# Designing an antibody Fv against a putative gamma-glutamylcyclotransferase

The target is a putative gamma-glutamylcyclotransferase from Actinomycetes.

Target sequence: MTHTATRLARPTSKPSGRLGQLSEDQEPLFVYGSLRFPEVLLALLDRVPANAPAQAQGWRVAALADYVYPALVPAPGTANGILLLGLTTQEWHVLDAFENEIYQLHCLSLDNNRSGWAYVCHSFVGVLPQDWDAKHFAEHELDSYVERCRIWRQRHESVRTDLGQAGSR

Starting Fv, with each chain numbered sequentially: VH: EVQLVQSGAEVKKPGASVKVSCKASGYIFTQYQMYWVRQAPGQGLEWIGEIDPKLGFTNFNEKFKSRATLTVDTSTSTAYLELSSLRSEDTAVYYCARGRRLAYWGQGTLVTVSS VL: DIQMTQSPSSLSASVGDRVTITCKASQNIKTYLAWFQQKPGKAPKGLIYSASNLDSGVPSRFSGSGSGTDFTLTISSLQPEDFATYYCQQYYTISRTFGQGTKVEIK

Co-folded model of the target and the binder:
């Protein structure tokens, strides 16, 4: 009857401390790669959260040799992205589960005296000197990537359902 | 070190199917897409398709879409290409390769289709 | 599909020669181009990605240049181990295509 807390009781294979850095209130998330796209957000969250353009000084959105998505790396200059607002606790958990374990959450200073959390990887191999090409991603990679996100989301929800049906092991 | 070790040569008759394996080691199998490329004797390279080993999502060259199946077994870090309804023109060396830039290749598997 | 056309189809050269191979795309692929080397009986080996970036362990005598539709692979001083067939490949679209190959032979 009282299963509203089942998502909090769900076992996680990821370091739970990443989200432990967040306050009890909803926190903004700065996204700079595939999560900038409404289609990806729809596939993962079933909605497009309220958002605004944002910039992070001292960062660069770098291309990766072996991946269609980028890395956020320290560099002179400014990284462009989008600040996602009003994420629910459940939505934060979905996005955190989607993000690879190699990422850490960093609170970044953004333009207009704003701040936001971002997933940053410190140990990428194959960070390129070129910036990530978001236009090419949108034109040639996005449709395939969205299908990958849909499949991931279905499997993620299926695992949660199986754990609930198997008695929450 | 990254290694991709493929199954041995195959001889098939027209109309049969073949399944080529590619066992990966030296990296986390689910972190990189696997690509399949073939080379007919004396010819160039032809992309067949790709698979996301974490999700099983595939993309194919249209030429092969109706006859090729790509699968993985993550418990053994092995990718598979199955090609059905074989014709003599499918005689080729079949390669697996890892990663978007195709940096690492298997040794190749010769598939010969003859009547 | 994006067609990739290499020139020449074959060439003969001596050790120490400067060798240039070209690759032309049927449409703009920006810098989404790779070069591969293949020796007889062996799998291809990556040389260049993103038009001009050397793969790990590739000798500095290899270089790549170009963007858009016209690309060049250069071997500044040909060595005995460089006699092989070279392929370009675009990965601008999901449907990857290769050039037909350029065979570099001993003169």
């Amino acid at each position: 009857m009282t299963h509203t807390a089942t998502r909090l009781a769900r076992p996680t294979s990821k370091p739970s401390g990443r989200l432990g850095q967040l306050s009890e209130d909803q926190e903004p998330l700065f996204v700079y790669g595939s999560l900038r796209f409404p289609e990806v957000l729809l596939a993962l969250l079933d909605r497009v959260p309220a958002n605004a353009p944002a910039q992070a000084q001292g960062w660069r959105v770098a291309a990766l040799a072996d991946y269609v998505y980028p890395a956020l790396v320290p560099a002179p200059g400014t990284a462009n992205g989008i600040l996602l607002l009003g994420l629910t606790t459940q939505e934060w958990h979905v996005l955190d589960a989607f993000e690879n374990e190699i990422y850490q959450l960093h609170c970044l200073s953004l333009d207009n005296n704003r701040s936001g959390w971002a997933y940053v990887c410190h140990s990428f191999v194959g960070v390129l000197p070129q910036d990530w090409d978001a236009k090419h991603f949108a034109e040639h990679e996005l449709d395939s990537y969205v299908e990958r996100c849909r499949i991931w989301r279905q499997r993620h929800e299926s695992v949660r359902t199986d754990l609930g049906q198997a008695g929450s092991r | 070190e990254v290694q991709l070790v493929q199954s041995g040569a195959e001889v098939k008759k027209p109309g049969a199917s073949v399944k080529v394996s590619c066992k990966a080691s030296g990296y986390i199998f689910t972190q990189y897409q696997m690509y399949w490329v073939r080379q007919a004797p004396g010819q160039g390279l032809e992309w067949i398709g790709e698979i996301d080993p974490k999700l099983g999502f595939t993309n194919f060259n249209e030429k092969f879409k109706s006859r090729a199946t790509l699968t993985v077994d993550t418990s053994t870090s092995t990718a598979y290409l199955e090609l059905s309804s074989l014709r003599s023109e499918d005689t080729a060396v079949y390669y697996c390769a890892r990663g978007r830039r195709l940096a690492y290749w298997g040794q190749g598997t010769l598939v010969t289709v003859s009547s | 599909d994006i067609q990739m056309t290499q020139s020449p189809s074959s060439l003969s050269a001596s050790v120490g020669d400067r060798v240039t191979i070209t690759c032309k795309a049927s449409q703009n692929i920006k810098t989404y181009l790779a070069w591969f080397q293949q020796k007889p009986g062996k799998a291809p080996k990556g040389l260049i990605y993103s038009a001009s970036n050397l793969d790990s362990g590739v000798p500095s005598r290899f270089s790549g240049s170009g963007s858009g539709t016209d690309f060049t692979l250069t071997i500044s001083s040909l060595q005995p181990e460089d006699f092989a067939t070279y392929y370009c490949q675009q990965y601008y679209t999901i449907s990857r295509t290769f050039g037909q190959g350029t065979k570099v032979e001993i003169k």

Every structure and outcome here comes from computer prediction, not laboratory measurement.

## Light K30->R

Q: Light K30 forms a salt bridge with target D133. What happens with arginine instead?

A: The modelled interaction gets far weaker, so the starting design remains the baseline. No reliable pose emerges to explain why, but keeping the positive charge is evidently not enough.

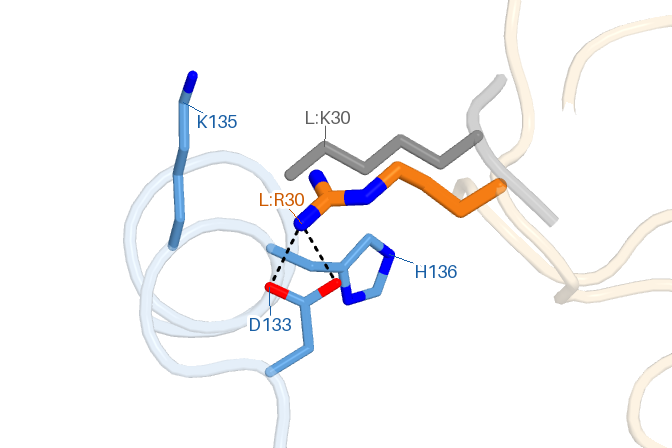
Light K30->R, with the old side chain gray, the new one orange and target D133, K135 and H136 blue. The close-ups each come from a single predicted structure, whose polar contacts are dashed; the text goes by what most predictions agree on, which may be fewer bonds.

## Light Y92->N

Q: Light Y92 lies against target H136 and H140, with a backbone hydrogen bond to H136. How does asparagine fare?

A: It is predicted to destabilize the complex greatly and is dropped. Its placement is uncertain, but a small amide probably cannot cover the histidines as an aromatic ring does.

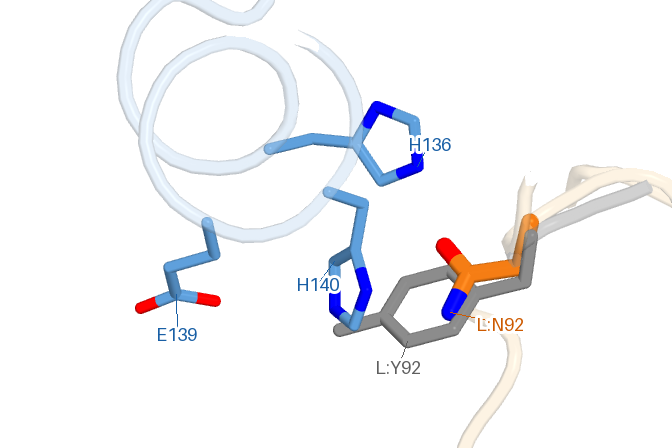
Light Y92->N, laid onto the baseline pose, with target H136, E139 and H140.

## Heavy F57->A

Q: Heavy F57 rests on target S144, E147, R148 and I151. What does removing its ring do?

A: The modelled interaction gets stronger, and this design becomes the baseline. Alanine only grazes R148 and I151. Lost contacts do not explain a gain, though the ring may have crowded this helix.

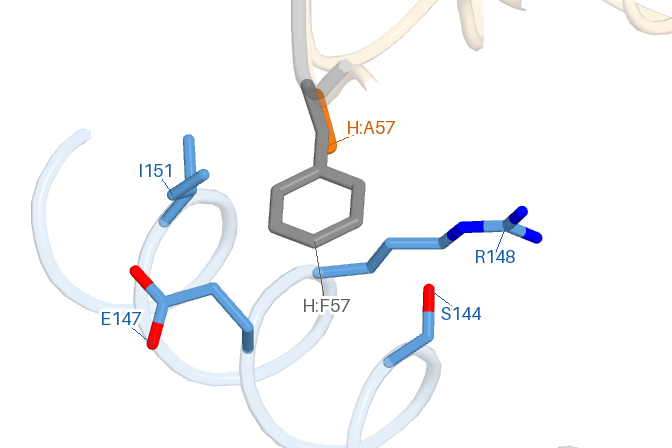
Heavy F57->A beside target S144, E147, R148 and I151.

## Heavy Q33->D / heavy R101->T

Q: Heavy Q33 hydrogen-bonds to target R148, while heavy R101 touches target A65 and forms a salt bridge with D66. What if both change?

A: The pair is predicted to stabilize the complex, and both join the baseline. Heavy D33 forms a salt bridge with R148, while T101 retains only the A65 contact. The new charge pair may outweigh the lost one, but neither replacement is tested alone.

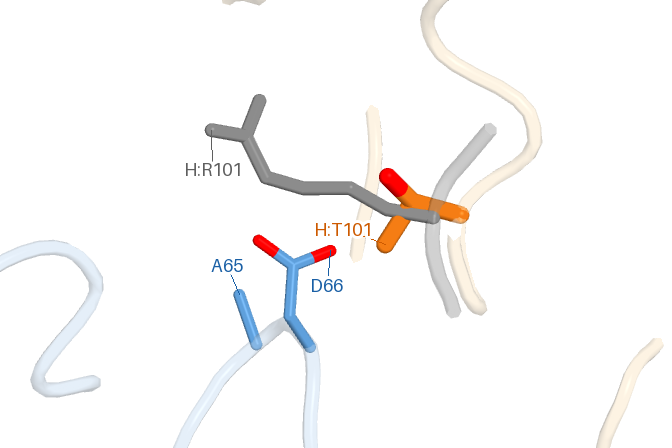
Heavy R101->T with target A65 and D66.

## Heavy R100->K / light Y92->R

Q: Heavy R100 lies along target D66, Y67 and V68, bonding to the Y67 backbone and pairing with E141. Light Y92 covers target H136 and H140. How do lysine and arginine compare?

A: The modelled interaction becomes much weaker, and the baseline stands. No dependable pose is available. Lysine may miss arginine's spread of hydrogen bonds, and losing the tyrosine ring may hurt again, but the effects cannot be separated.

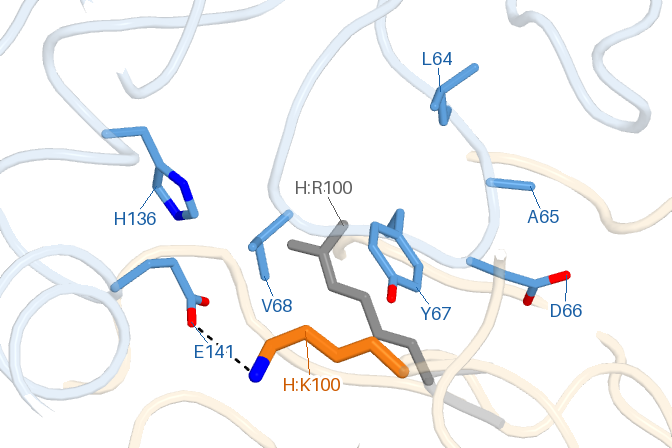
Heavy R100->K among target residues including D66, Y67, V68 and E141.

## Heavy Q31->K

Q: In the baseline, heavy Q31 only brushes target Y67. What does lysine do here?

A: It is predicted to stabilize the complex and is carried forward. K31 makes a backbone hydrogen bond to Y67 and a salt bridge with target E101, while heavy L55 gains a backbone hydrogen bond to target R155. A long, positive side chain plausibly suits the acidic neighbor.

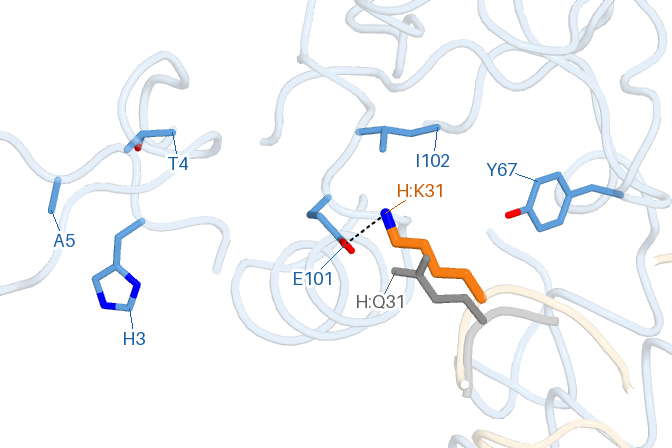
Heavy Q31->K near target residues including Y67, E101 and I102.

## Light Y32->F

Q: Light Y32 presses against target H136 and hydrogen-bonds to it. What follows from removing its hydroxyl?

A: Predicted stability is about the same, so the baseline keeps tyrosine. Phenylalanine still lies against H136, suggesting that the hydrogen bond adds little.

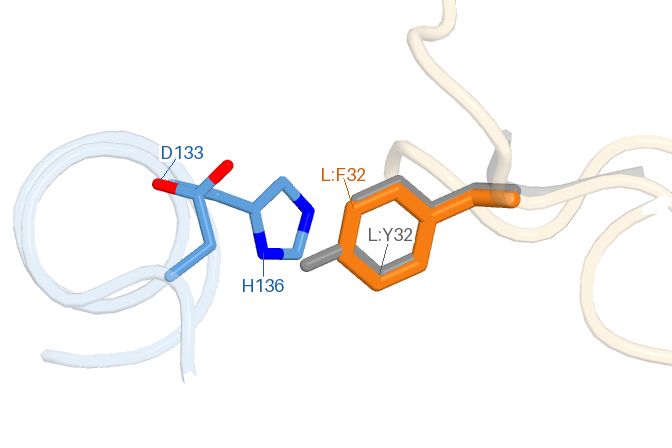
Light Y32->F with target D133 and H136.

## Heavy K31->D / light K30->H

Q: Heavy K31 pairs with target E101, and light K30 with target D133. What comes of replacing both lysines?

A: The modelled interaction weakens, and neither replacement is kept. Heavy D31 retains the backbone bond to target Y67, and light H30 hydrogen-bonds to D133, but both salt bridges disappear. Poorer charge matching is a likely cause, with each position's share unknown.

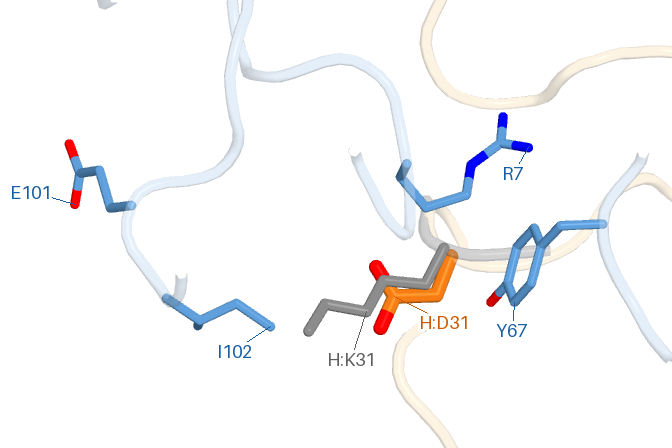
Heavy K31->D with target R7, Y67, E101 and I102.

## Heavy D33->G / heavy L55->I

Q: Heavy D33 pairs with target R148. Heavy L55 nestles against target R148, I151 and W152, with a backbone bond to R155. How do glycine and isoleucine fare?

A: Together they are predicted to destabilize the complex severely, leaving the baseline unchanged. The new contacts cannot be placed reliably. Glycine removes a charge and isoleucine branches closer to the backbone, so either could be responsible.

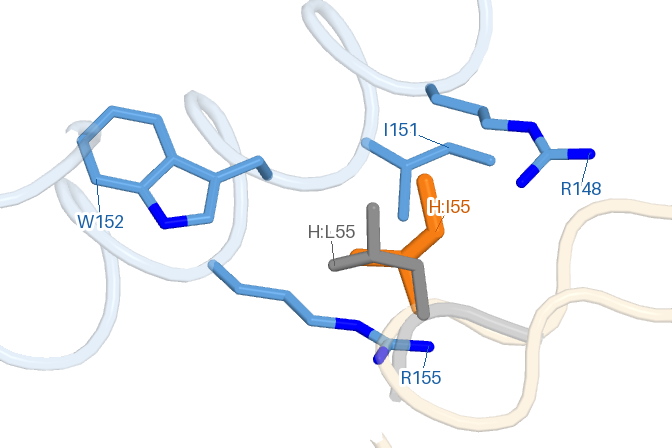
Heavy L55->I, laid onto the baseline pose, with target R148, I151, W152 and R155.

## Light N53->I

Q: Light N53 skims target L128, P129 and Q130. What does a hydrophobic side chain do here?

A: The modelled interaction is essentially unchanged, and asparagine stays. Isoleucine settles against P129, a contact that apparently contributes little.

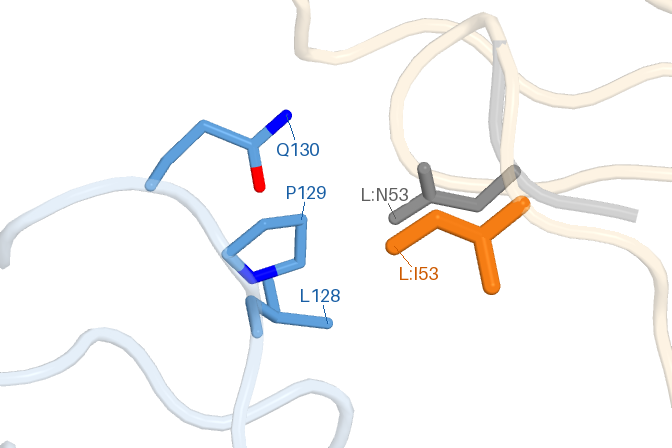
Light N53->I beside target L128, P129 and Q130.

## Heavy L55->F

Q: Heavy L55 sits against target R148, I151 and W152. How does phenylalanine compare?

A: This replacement is predicted to destabilize the complex and is set aside. The ring touches R148 and W152 but loses I151 and the backbone bond to target R155. Heavy A57 now meets R148, while heavy K31 loses its salt bridge. Leucine's shape probably fits this helical surface better.

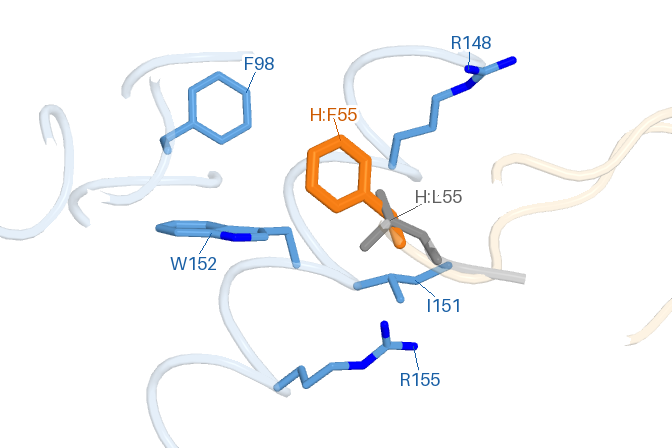
Heavy L55->F with target F98, R148, I151, W152 and R155.

## Heavy G56->R

Q: Heavy G56 makes only glancing contact with target R155. What happens with arginine in its place?

A: The modelled interaction gets weaker, so glycine remains. The new positive charge sits close to R155, making repulsion a likely cause. Heavy K31 also loses its salt bridge.

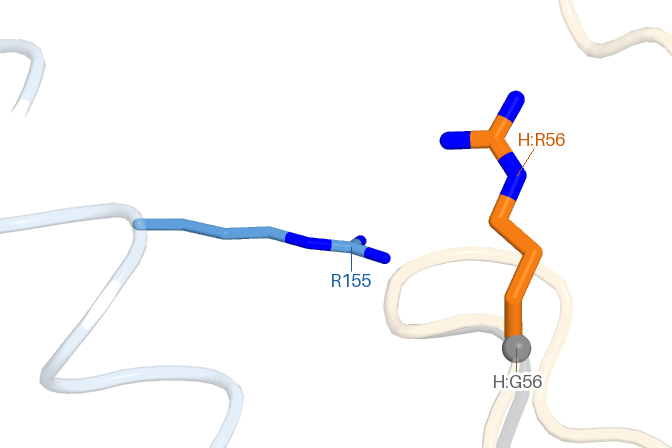
Heavy G56->R next to target R155.

## Heavy T101->L

Q: Heavy T101 rests on target A65. What does leucine change?

A: Predicted stability hardly moves, and the baseline holds. Leucine also contacts A65. Heavy K31 loses its salt bridge and heavy R100 its bond to the target Y67 backbone, suggesting that neither contact is indispensable.

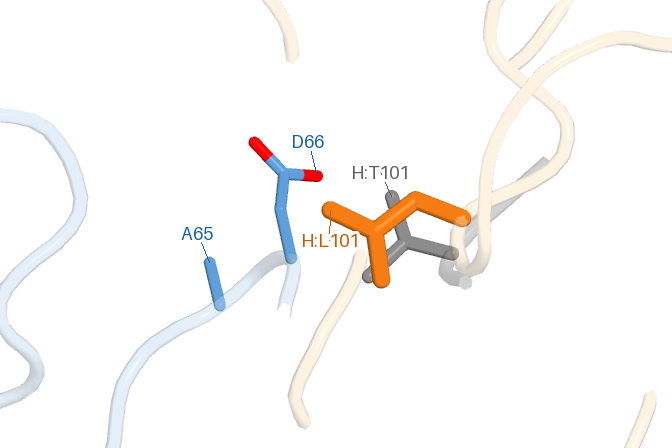
Heavy T101->L with target A65 and D66.

## Light Y32->T

Q: Light Y32 meets target H136 through its ring and a hydrogen bond. How does threonine fare?

A: The modelled interaction gets far weaker, and the design is discarded. Threonine finds no lasting target contact, and the pose shifts. Heavy K31 loses its salt bridge, heavy D52 its packing against target R148, and heavy R100 its bond to target Y67. Since phenylalanine is tolerated, the ring probably helps hold the binder in position.

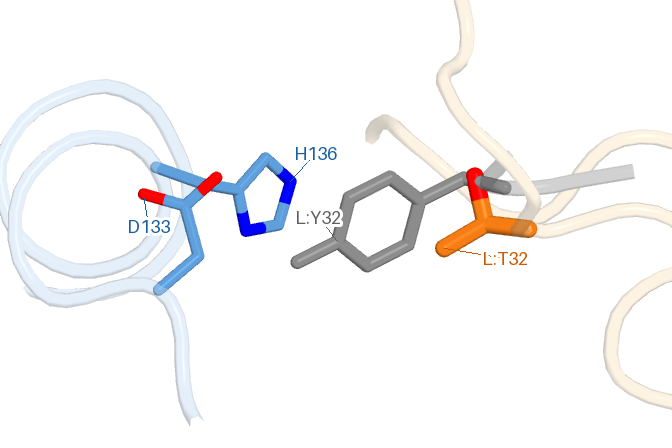
Light Y32->T with target D133 and H136.

## The final design

The best design carries heavy Q31->K / Q33->D / F57->A / R101->T with an unchanged light chain. Its modelled interaction is far stronger than the starting design's, and its interface is predicted with confidence.

Final sequence: VH: EVQLVQSGAEVKKPGASVKVSCKASGYIFTKYDMYWVRQAPGQGLEWIGEIDPKLGATNFNEKFKSRATLTVDTSTSTAYLELSSLRSEDTAVYYCARGRTLAYWGQGTLVTVSS VL: DIQMTQSPSSLSASVGDRVTITCKASQNIKTYLAWFQQKPGKAPKGLIYSASNLDSGVPSRFSGSGSGTDFTLTISSLQPEDFATYYCQQYYTISRTFGQGTKVEIK

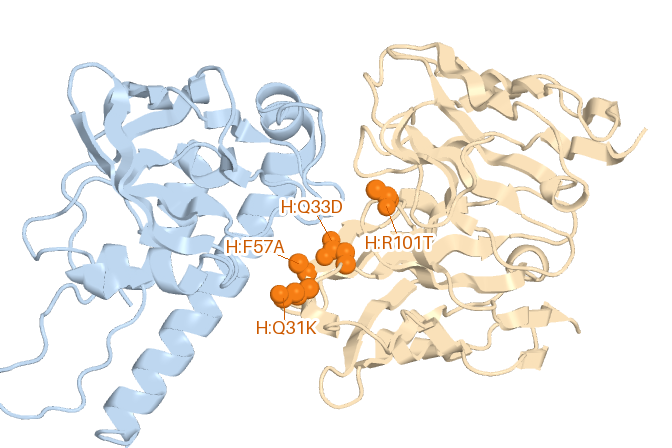
The final complex, with the target pale blue, the binder pale orange and side chains that differ from the start as orange spheres.

## What this target wants

Along the target's helix, the predictions favor acidic side chains around R148, supplied by heavy D33, E50 and D52. They also favor leucine at heavy 55, against target I151 and W152, and a small residue at heavy 57.

Elsewhere, the favored design meets acids with positive charges: heavy K31 with target E101, heavy R100 with target E141, and light K30 with target D133. Aromatic rings at light 32 and 92 suit the patch formed by target H136 and H140. Light 53 and heavy 101 tolerate the hydrophobic replacements tried, without predicted gain.

The predictions argue against removing those light-chain rings, placing phenylalanine at heavy 55, or putting arginine at heavy 56 beside target R155. Even similar side chains deserve caution, since light 30 strongly prefers lysine to arginine.